# Tuning a nanobody against a bacterial VRR-NUC domain protein

The target, a bacterial VRR-NUC domain-containing protein: MSLEKALEKRLTNEVKKMKGLALKFWCVSFTGFPDRVVLIPLGKIFFIEFKDTGKKLSKRQELVHKLLIKLGFQVWVIDTQELLTGFLNAAKG

The starting nanobody: DVQLVESGGGLVQPGGSLRLSCAASESISGVATLAWYRQGPGEQRELVAVIPANGNANYADSVKGRFTISRDNAKNMVYLLMSNLRPEDTAVYYCNRGGSDPWGQGTQVTVSS

The predicted pose of the binder on its target:
Amino acid sequence: MSLEKALEKRLTNEVKKMKGLALKFWCVSFTGFPDRVVLIPLGKIFFIEFKDTGKKLSKRQELVHKLLIKLGFQVWVIDTQELLTGFLNAAKG
Amino acid sequence: DVQLVESGGGLVQPGGSLRLSCAASESISGVATLAWYRQGPGEQRELVAVIPANGNANYADSVKGRFTISRDNAKNMVYLLMSNLRPEDTAVYYCNRGGSDPWGQGTQVTVSS
Repeated sequence: MSLEKALEKRLTNEVKKMKGLALKFWCVSFTGFPDRVVLIPLGKIFFIEFKDTGKKLSKRQELVHKLLIKLGFQVWVIDTQELLTGFLNAAKG
Repeated sequence: DVQLVESGGGLVQPGGSLRLSCAASESISGVATLAWYRQGPGEQRELVAVIPANGNANYADSVKGRFTISRDNAKNMVYLLMSNLRPEDTAVYYCNRGGSDPWGQGTQVTVSS
């Protein structure tokens, strides 16, 4: 199992334990959107971009991240189990 | 192409404090996550702290309560304020965007009497 697939599986399982949803996201009219949307109780929303270690974000992904950040949302770029743990801890708080 | 250059390391006695700096070559206001990592002698690089845009920081258990990460978007700087330093904090410290970019040279922190 690739690192990216392992991270996605862990995210889904851990978010479910928080009574949330980790949804795979695909947007017909807007390319470069993050791979996952995480929805946690009390209206918390997070965007997750999984990357294999050492892989760079595309120019389009960077532009989309800037947009989401400007709108006030959190985007997490996650390429290690440690970063995923960091996200999960931040989402609980 | 955001380049990140670490500085501020040095030799410190146990219980001491240091502030590490990470200068970015361009705006970090649109950068999703920024983090400090460290690598001790003979060890694998480990995450120390991470801070997302529009969110609170998170810390490795080993440094929680002692270290503070911050980002100053106006100055394009990321900081790591380290207090109550211990010998096990001895490492080369690196600033990165979650491991996606090339690693810089890092800055050495040595905690020794």

The site centred on a target strand, Val75 to Val77. On one side lay a helix carrying Glu62 and Ile69, followed by a loop from Gly72 to Gln74. On the other lay the loop residue Asp79 and a helix carrying Glu82, Leu83 and Gly86. The nanobody met this surface with all three CDRs and framework residue Leu47. Numbering is sequential along each chain and follows no antibody scheme.

All structures and effects on binding here are computed, so treat them as presumably reasonable guesses rather than measurements. Each candidate was built from, and compared with, the working design, meaning the best one up to that point.

## 1. p.Asn54Ala

In CDR2, Asn54 hydrogen-bonded to the backbone of target Ile69 and Phe73, rested against Gly72, and bonded to Gln74 through its own backbone. With alanine there, the candidate was a far poorer predicted binder. No reliable complex emerged, but a methyl group was plausibly too short to maintain contact with this loop.

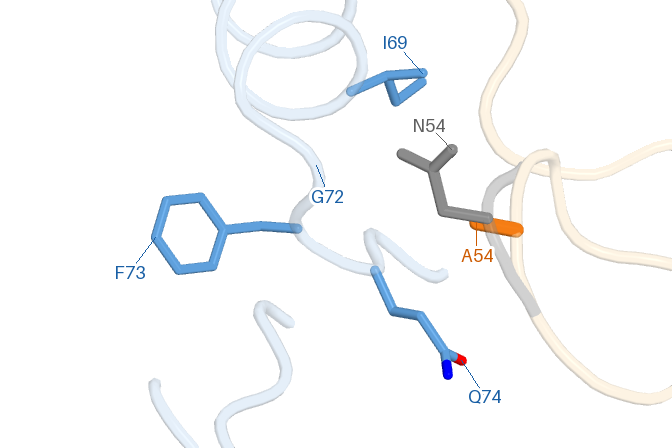
The p.Asn54Ala substitution, with the old side chain in gray, the new one in orange, and target Ile69, Gly72, Phe73 and Gln74 in blue. These views use one predicted model apiece and draw its polar contacts as dashes; the text follows the consensus of the predictions, so the two can differ.

## 2. p.Gly30Ile + p.Pro52Gly

Gly30 in CDR1 only grazed target His65, Lys66 and Ile69, while Pro52 in CDR2 lay against Trp76. The pair produced a much poorer predicted binder, with no dependable placement. Trading proline for glycine may have removed packing and loosened CDR2, though the added bulk at position 30 could also have mattered.

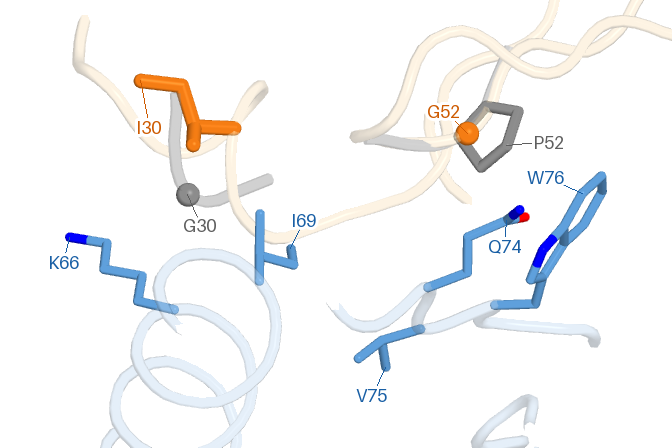
The p.Gly30Ile + p.Pro52Gly pair with target Lys66, Ile69, Gln74, Val75 and Trp76.

## 3. p.Pro52Tyr

Here Pro52 alone changed, offering target Trp76 an aromatic neighbour in place of a compact ring. This was a far poorer predicted binder, and its contacts could not be assigned. Aromatic rings often pair well, but tyrosine may have needed more room than was available, and it lacks proline's restraint on the backbone.

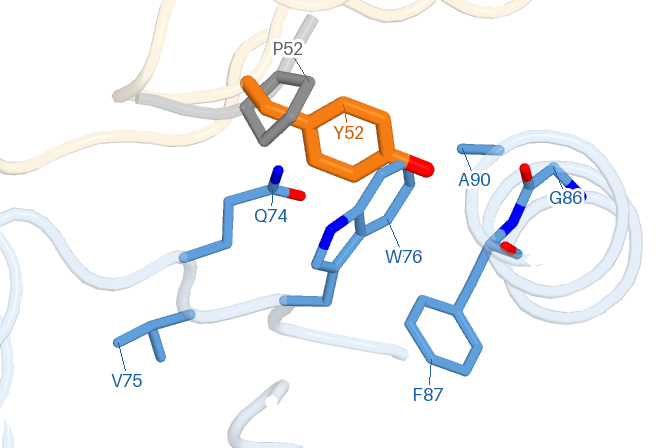
The p.Pro52Tyr variant laid onto the working design's pose, near target Trp76, Phe87 and Ala90.

## 4. p.Val50Leu

Val50 in CDR2 nestled against target Trp76 and Leu83. Leucine, also hydrophobic and one carbon larger, made a much poorer predicted binder. The docking was uncertain, so I can only infer that valine's short, branched shape mattered as well as its hydrophobicity.

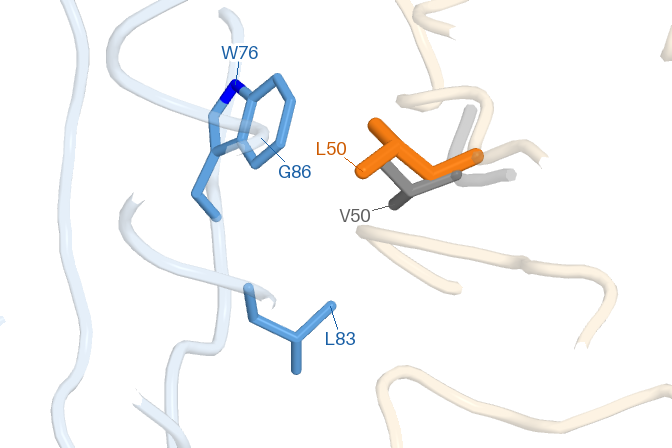
The p.Val50Leu substitution beside target Trp76, Leu83 and Gly86.

## 5. p.Pro52Tyr + p.Gly98Ala

Tyrosine again replaced the proline on target Trp76, now alongside a change at CDR3 Gly98, which brushed Asp79 and Leu83. The result was a far poorer predicted binder without a credible pose. The tyrosine had been enough to do that in candidate 3, so little could be learned about Ala98.

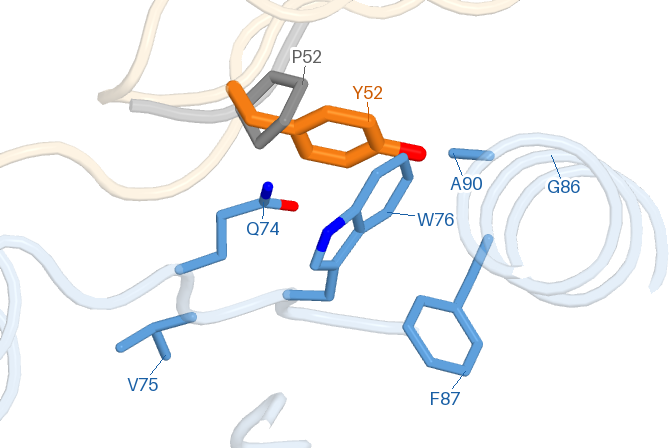
The p.Pro52Tyr substitution overlaid on the working design's pose, with target Val75, Trp76 and Phe87.

## 6. p.Gly55Leu + p.Gly98Thr

Both glycines made only glancing contact, Gly55 in CDR2 with target Gln74, and Gly98 with Asp79 and Leu83. Giving them side chains yielded a much poorer predicted binder that could not be placed reliably. Either branched residue might have crowded the interface or strained its loop.

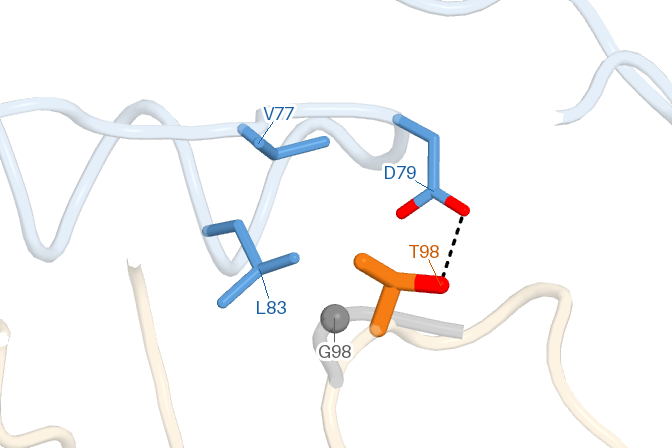
The p.Gly98Thr substitution near target Val77, Asp79 and Leu83.

## 7. p.Asn54Asp

This substitution put an acid of similar shape in place of the amide that bonded to the backbone of target Ile69 and Phe73. The candidate was a far poorer predicted binder, with unresolved contacts. Aspartate cannot donate side-chain hydrogen bonds, and its negative charge was probably unwelcome beside backbone carbonyl oxygens.

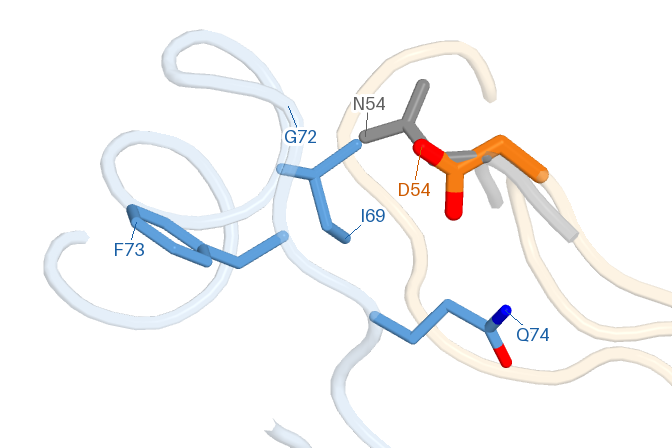
The p.Asn54Asp substitution with target Ile69, Gly72, Phe73 and Gln74.

## 8. p.Val50Tyr + p.Ser100Arg

Val50 sat on target Trp76 and Leu83, and Ser100 in CDR3 used its backbone to hydrogen-bond to Asp79. Enlarging both gave a much poorer predicted binder and no trustworthy complex. Since even leucine had fared badly at position 50, crowding by tyrosine seemed likely, although the arginine's share remained unknown.

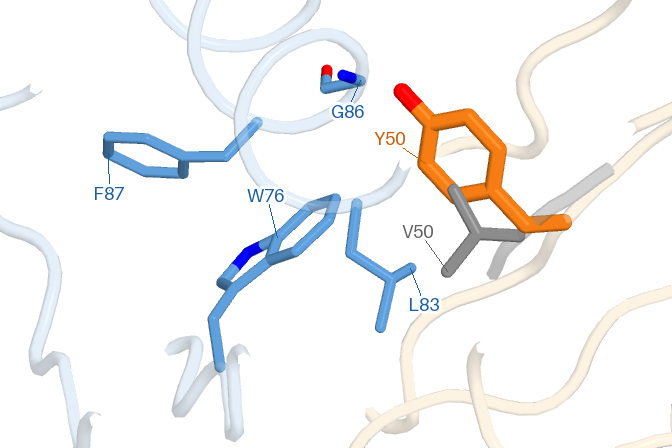
The p.Val50Tyr substitution beside target Trp76, Leu83, Gly86 and Phe87.

## 9. p.Ala53Gly + p.Gly99Asp

Ala53 in CDR2 leaned on target Ile69, while Gly99 in CDR3 skimmed target Gly54 and Asp79. A far poorer predicted binder resulted, leaving the starting sequence as the working design. With the pose uncertain, both the lost methyl contact and repulsion between the new aspartate and target Asp79 were possible causes.

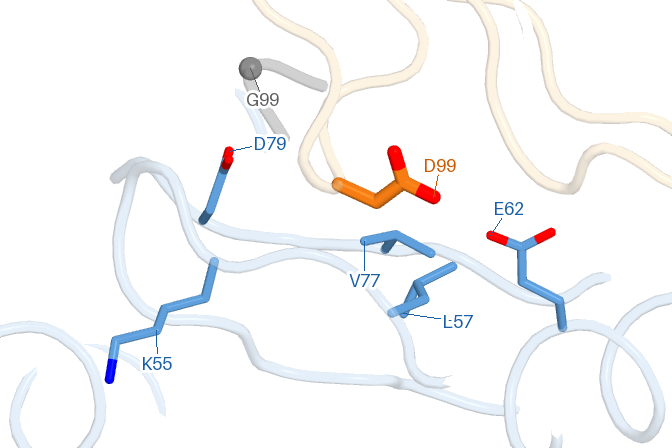
The p.Gly99Asp substitution laid onto the working design's pose, near target Lys55, Glu62 and Asp79.

## 10. p.Gly98Ser

Gly98, in marginal contact with target Asp79 and Leu83, was now changed by itself. Serine made a better predicted binder, and this became the working design. Ser98 lay against target Val77 and hydrogen-bonded to its backbone. A small hydroxyl side chain apparently reached an available polar group on the strand without needing much space.

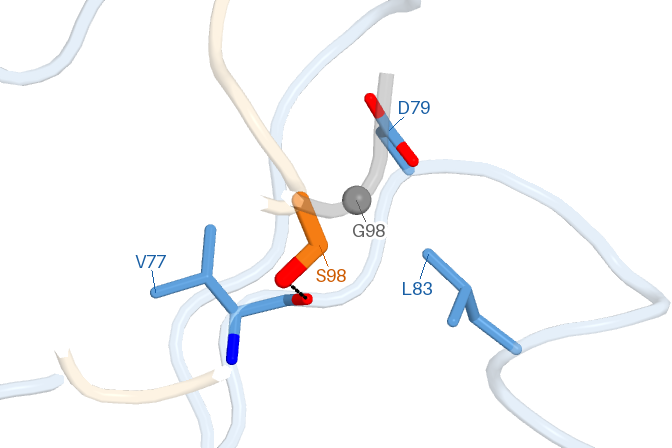
The p.Gly98Ser substitution with target Val77, Asp79 and Leu83.

## 11. p.Val31Thr

Val31 in CDR1 scarcely reached target Ile69. Threonine, similar in shape but polar, gave a much poorer predicted binder than the Ser98 working design. No reliable pose was found, and so faint an original contact did not explain so large a drop.

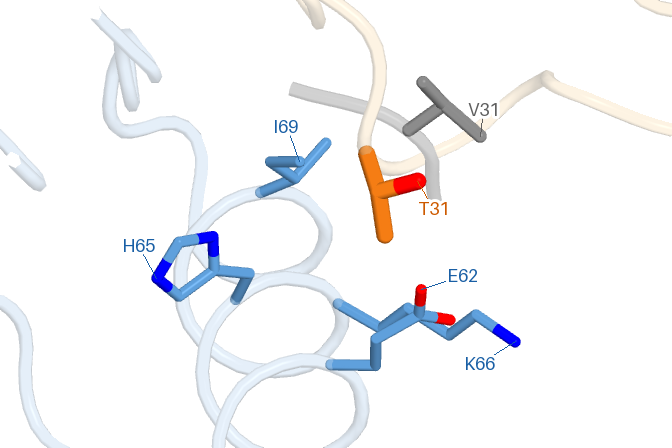
The p.Val31Thr substitution near target Glu62, His65, Lys66 and Ile69.

## 12. p.Ser98Glu

Glutamate replaced the serine that touched target Val77 and bonded to its backbone. The candidate was a far poorer predicted binder, with no settled placement. The longer side chain probably gave up that close hydrogen bond while bringing negative charge near target Asp79.

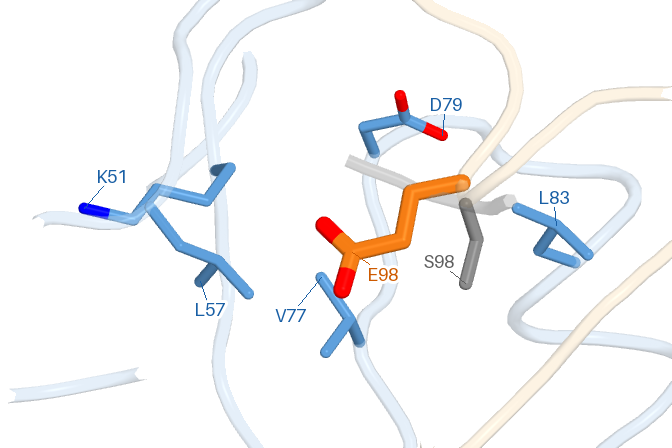
The p.Ser98Glu variant overlaid on the working design's pose, with target Lys51, Val77 and Asp79.

## 13. p.Arg97Tyr + p.Ser98Leu

In CDR3, Arg97 formed a salt bridge with target Glu62, next to the bond from Ser98 to the Val77 backbone. Replacing both produced a much poorer predicted binder. Tyr97 hardly reached Glu62, and Leu98 still touched Val77 but made no hydrogen bond. Nonpolar bulk seemingly could not compensate for the lost polar interactions, though the two losses could not be weighed separately.

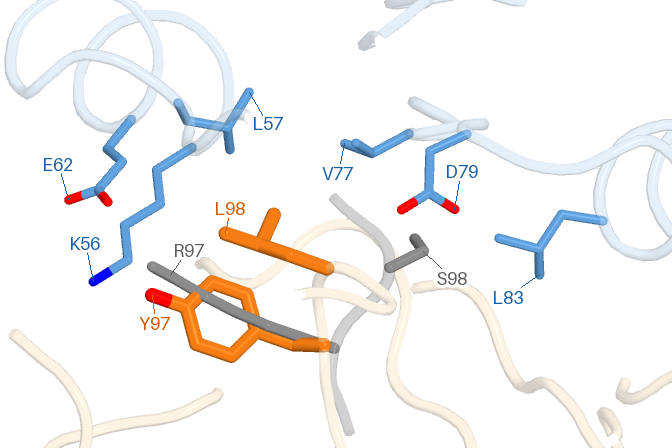
The p.Arg97Tyr + p.Ser98Leu pair with target Glu62, Val77 and Asp79.

## 14. p.Ala53Phe + p.Asn58Gln

These CDR2 residues met different target helices, Ala53 at Ile69 and Asn58 at Gly86. With both enlarged, the nanobody was a far poorer predicted binder and lacked a convincing pose. Either contact may have been too close to accommodate extra atoms.

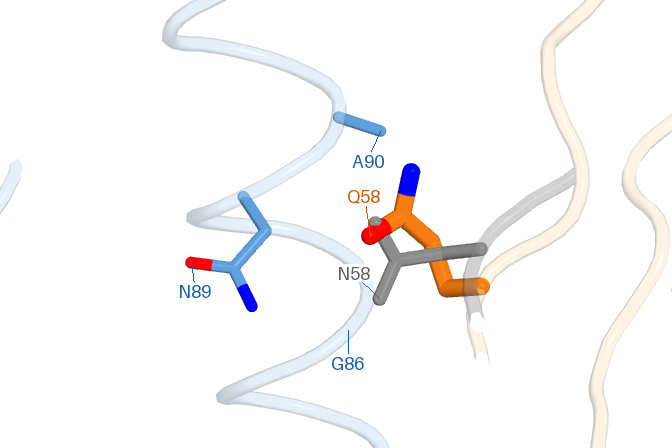
The p.Asn58Gln substitution beside target Gly86, Asn89 and Ala90.

## 15. p.Arg97Lys + p.Ser98Gln

This pair kept a positive charge where Arg97 met target Glu62, and a polar group where Ser98 met Val77. It was a much poorer predicted binder, with no contacts that could be trusted. Geometry presumably mattered: lysine lacks arginine's broad, flat charged group, and glutamine carries its polar atoms farther out than serine does.

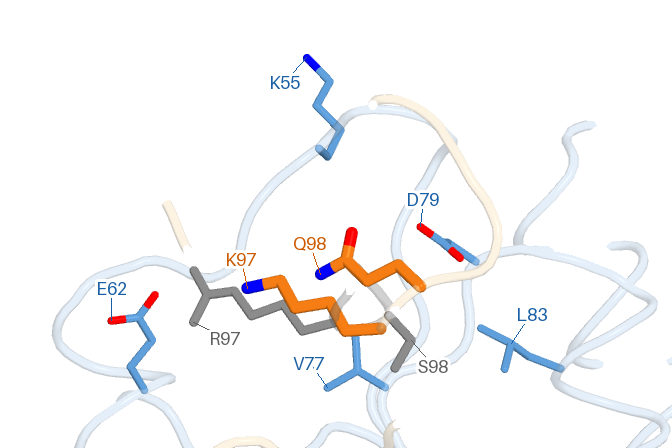
The p.Arg97Lys + p.Ser98Gln pair near target Glu62, Val77 and Asp79.

## 16. p.Thr33Ile + p.Gly99Ser

Thr33 in CDR1 rested on target Trp76, and Gly99 only brushed Asp79. Together the substitutions gave a better predicted binder, and both joined Ser98 in the working design.

Ile33 kept the Trp76 contact and extended to target Val77 and Leu83. Ser99 hydrogen-bonded to Asp79 through both side chain and backbone. Its neighbours adjusted too: Ser98 lost its packing against Val77 but gained a bond to Asp79, while Ser100 touched target Gly54 and regained the backbone bond to Asp79 seen at the start. Fuller hydrophobic coverage, a richer polar network or both could have explained the gain.

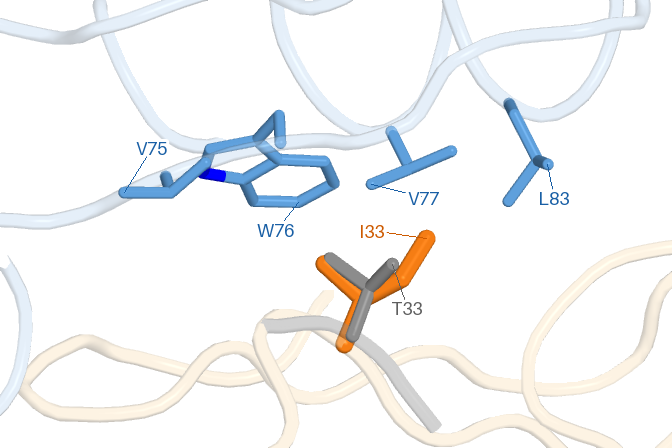
The p.Thr33Ile substitution with target Val75, Trp76, Val77 and Leu83.

## 17. p.Asn54Leu + p.Asn58Ala

Asn54 still made its hydrogen bonds to target Ile69, Phe73 and Gln74, and Asn58 lay against Gly86. Making both nonpolar yielded a better predicted binder, so the pair was carried forward.

Leu54 gave up those hydrogen bonds and settled against target Ile69, Gly72 and Phe73. Ala58 kept the Gly86 contact, and binder Asn56 newly touched target Ala90 and bonded to its backbone. Read with candidates 1 and 7, this suggested that position 54 needed an uncharged side chain of sufficient size, with packing able to stand in for hydrogen bonds. Ala58 may also have allowed a closer approach to the helix, and neither change was tested alone.

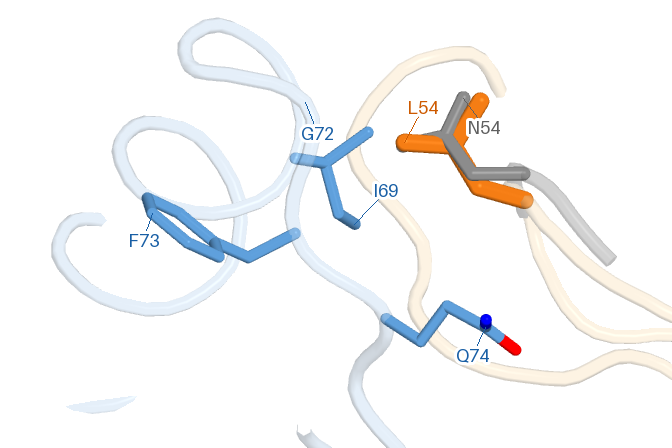
The p.Asn54Leu substitution beside target Ile69, Gly72, Phe73 and Gln74.

## 18. p.Pro52Lys + p.Arg97Lys

Lysines replaced both the proline against target Trp76 and the arginine paired with Glu62. This candidate was a far poorer predicted binder and was not kept. It had no reliable pose, but a charge beside the hydrophobic strand, an altered salt bridge or both might have been responsible.

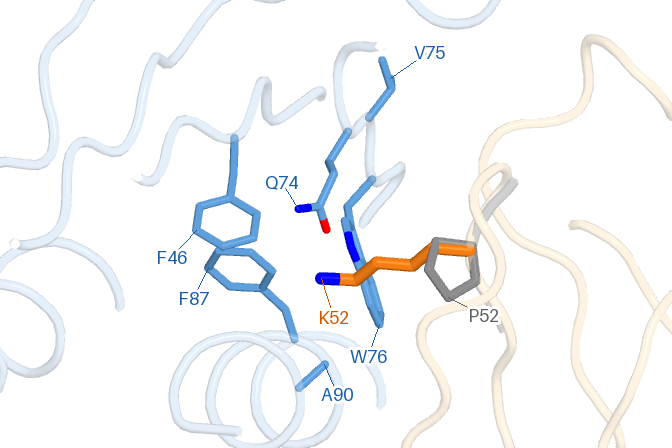
The p.Pro52Lys substitution laid onto the working design's pose, near target Phe46, Trp76 and Phe87.

## The resulting design and what the target wants

Candidate 17 was the best overall: DVQLVESGGGLVQPGGSLRLSCAASESISGVAILAWYRQGPGEQRELVAVIPALGNAAYADSVKGRFTISRDNAKNMVYLLMSNLRPEDTAVYYCNRSSSDPWGQGTQVTVSS

It carried p.Thr33Ile + p.Asn54Leu + p.Asn58Ala + p.Gly98Ser + p.Gly99Ser and was a far better predicted binder than the starting nanobody, with a confidently modelled interface.

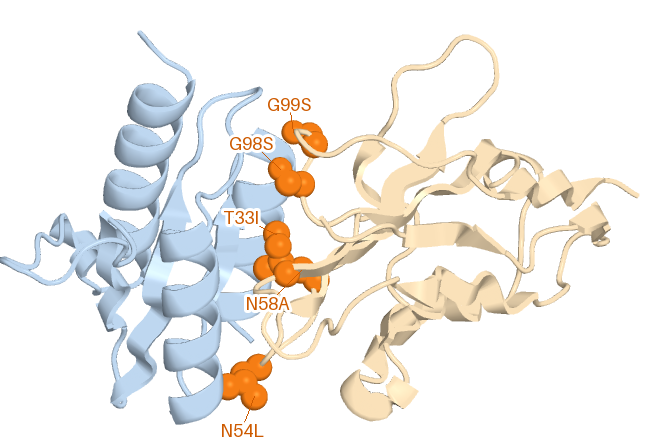
The whole final complex, with the target in pale blue, the binder in pale orange and the side chains that differ from the start as orange spheres.

At the centre, the predictions favored closely fitted hydrophobic side chains. Binder Ile33, Val50 and Pro52 gathered around target Trp76, Ala32 met Val75, and Leu47 lay on Glu82 and Leu83, although Ala32 and Leu47 were never varied.

Along CDR2, they favored small Ala53 and Ala58 against target Ile69 and Gly86, with a medium-sized neutral residue at binder position 54. Asn56 supplied hydrogen bonds to the backbone of target Ala90 and Gly93.

In CDR3, the preferred arrangement was Arg97 paired with target Glu62, followed by small polar residues. In the final model, Ser98 and Ser99 both bonded to target Asp79, while Ser100 bonded to the backbone of target Gly54 and Lys55.

Single substitutions argued against leucine at binder position 50, tyrosine at 52, alanine or aspartate at 54, glutamate at 98 and, for unclear reasons, threonine at 31. Replacing Ala53 or Arg97 also accompanied much poorer predicted binding, but was only tried in pairs. Overall, the predictions favored compact nonpolar residues over target Trp76 and Leu83 and short hydrogen-bond donors around Asp79, with no added negative charge beside that aspartate or the Gly72 loop.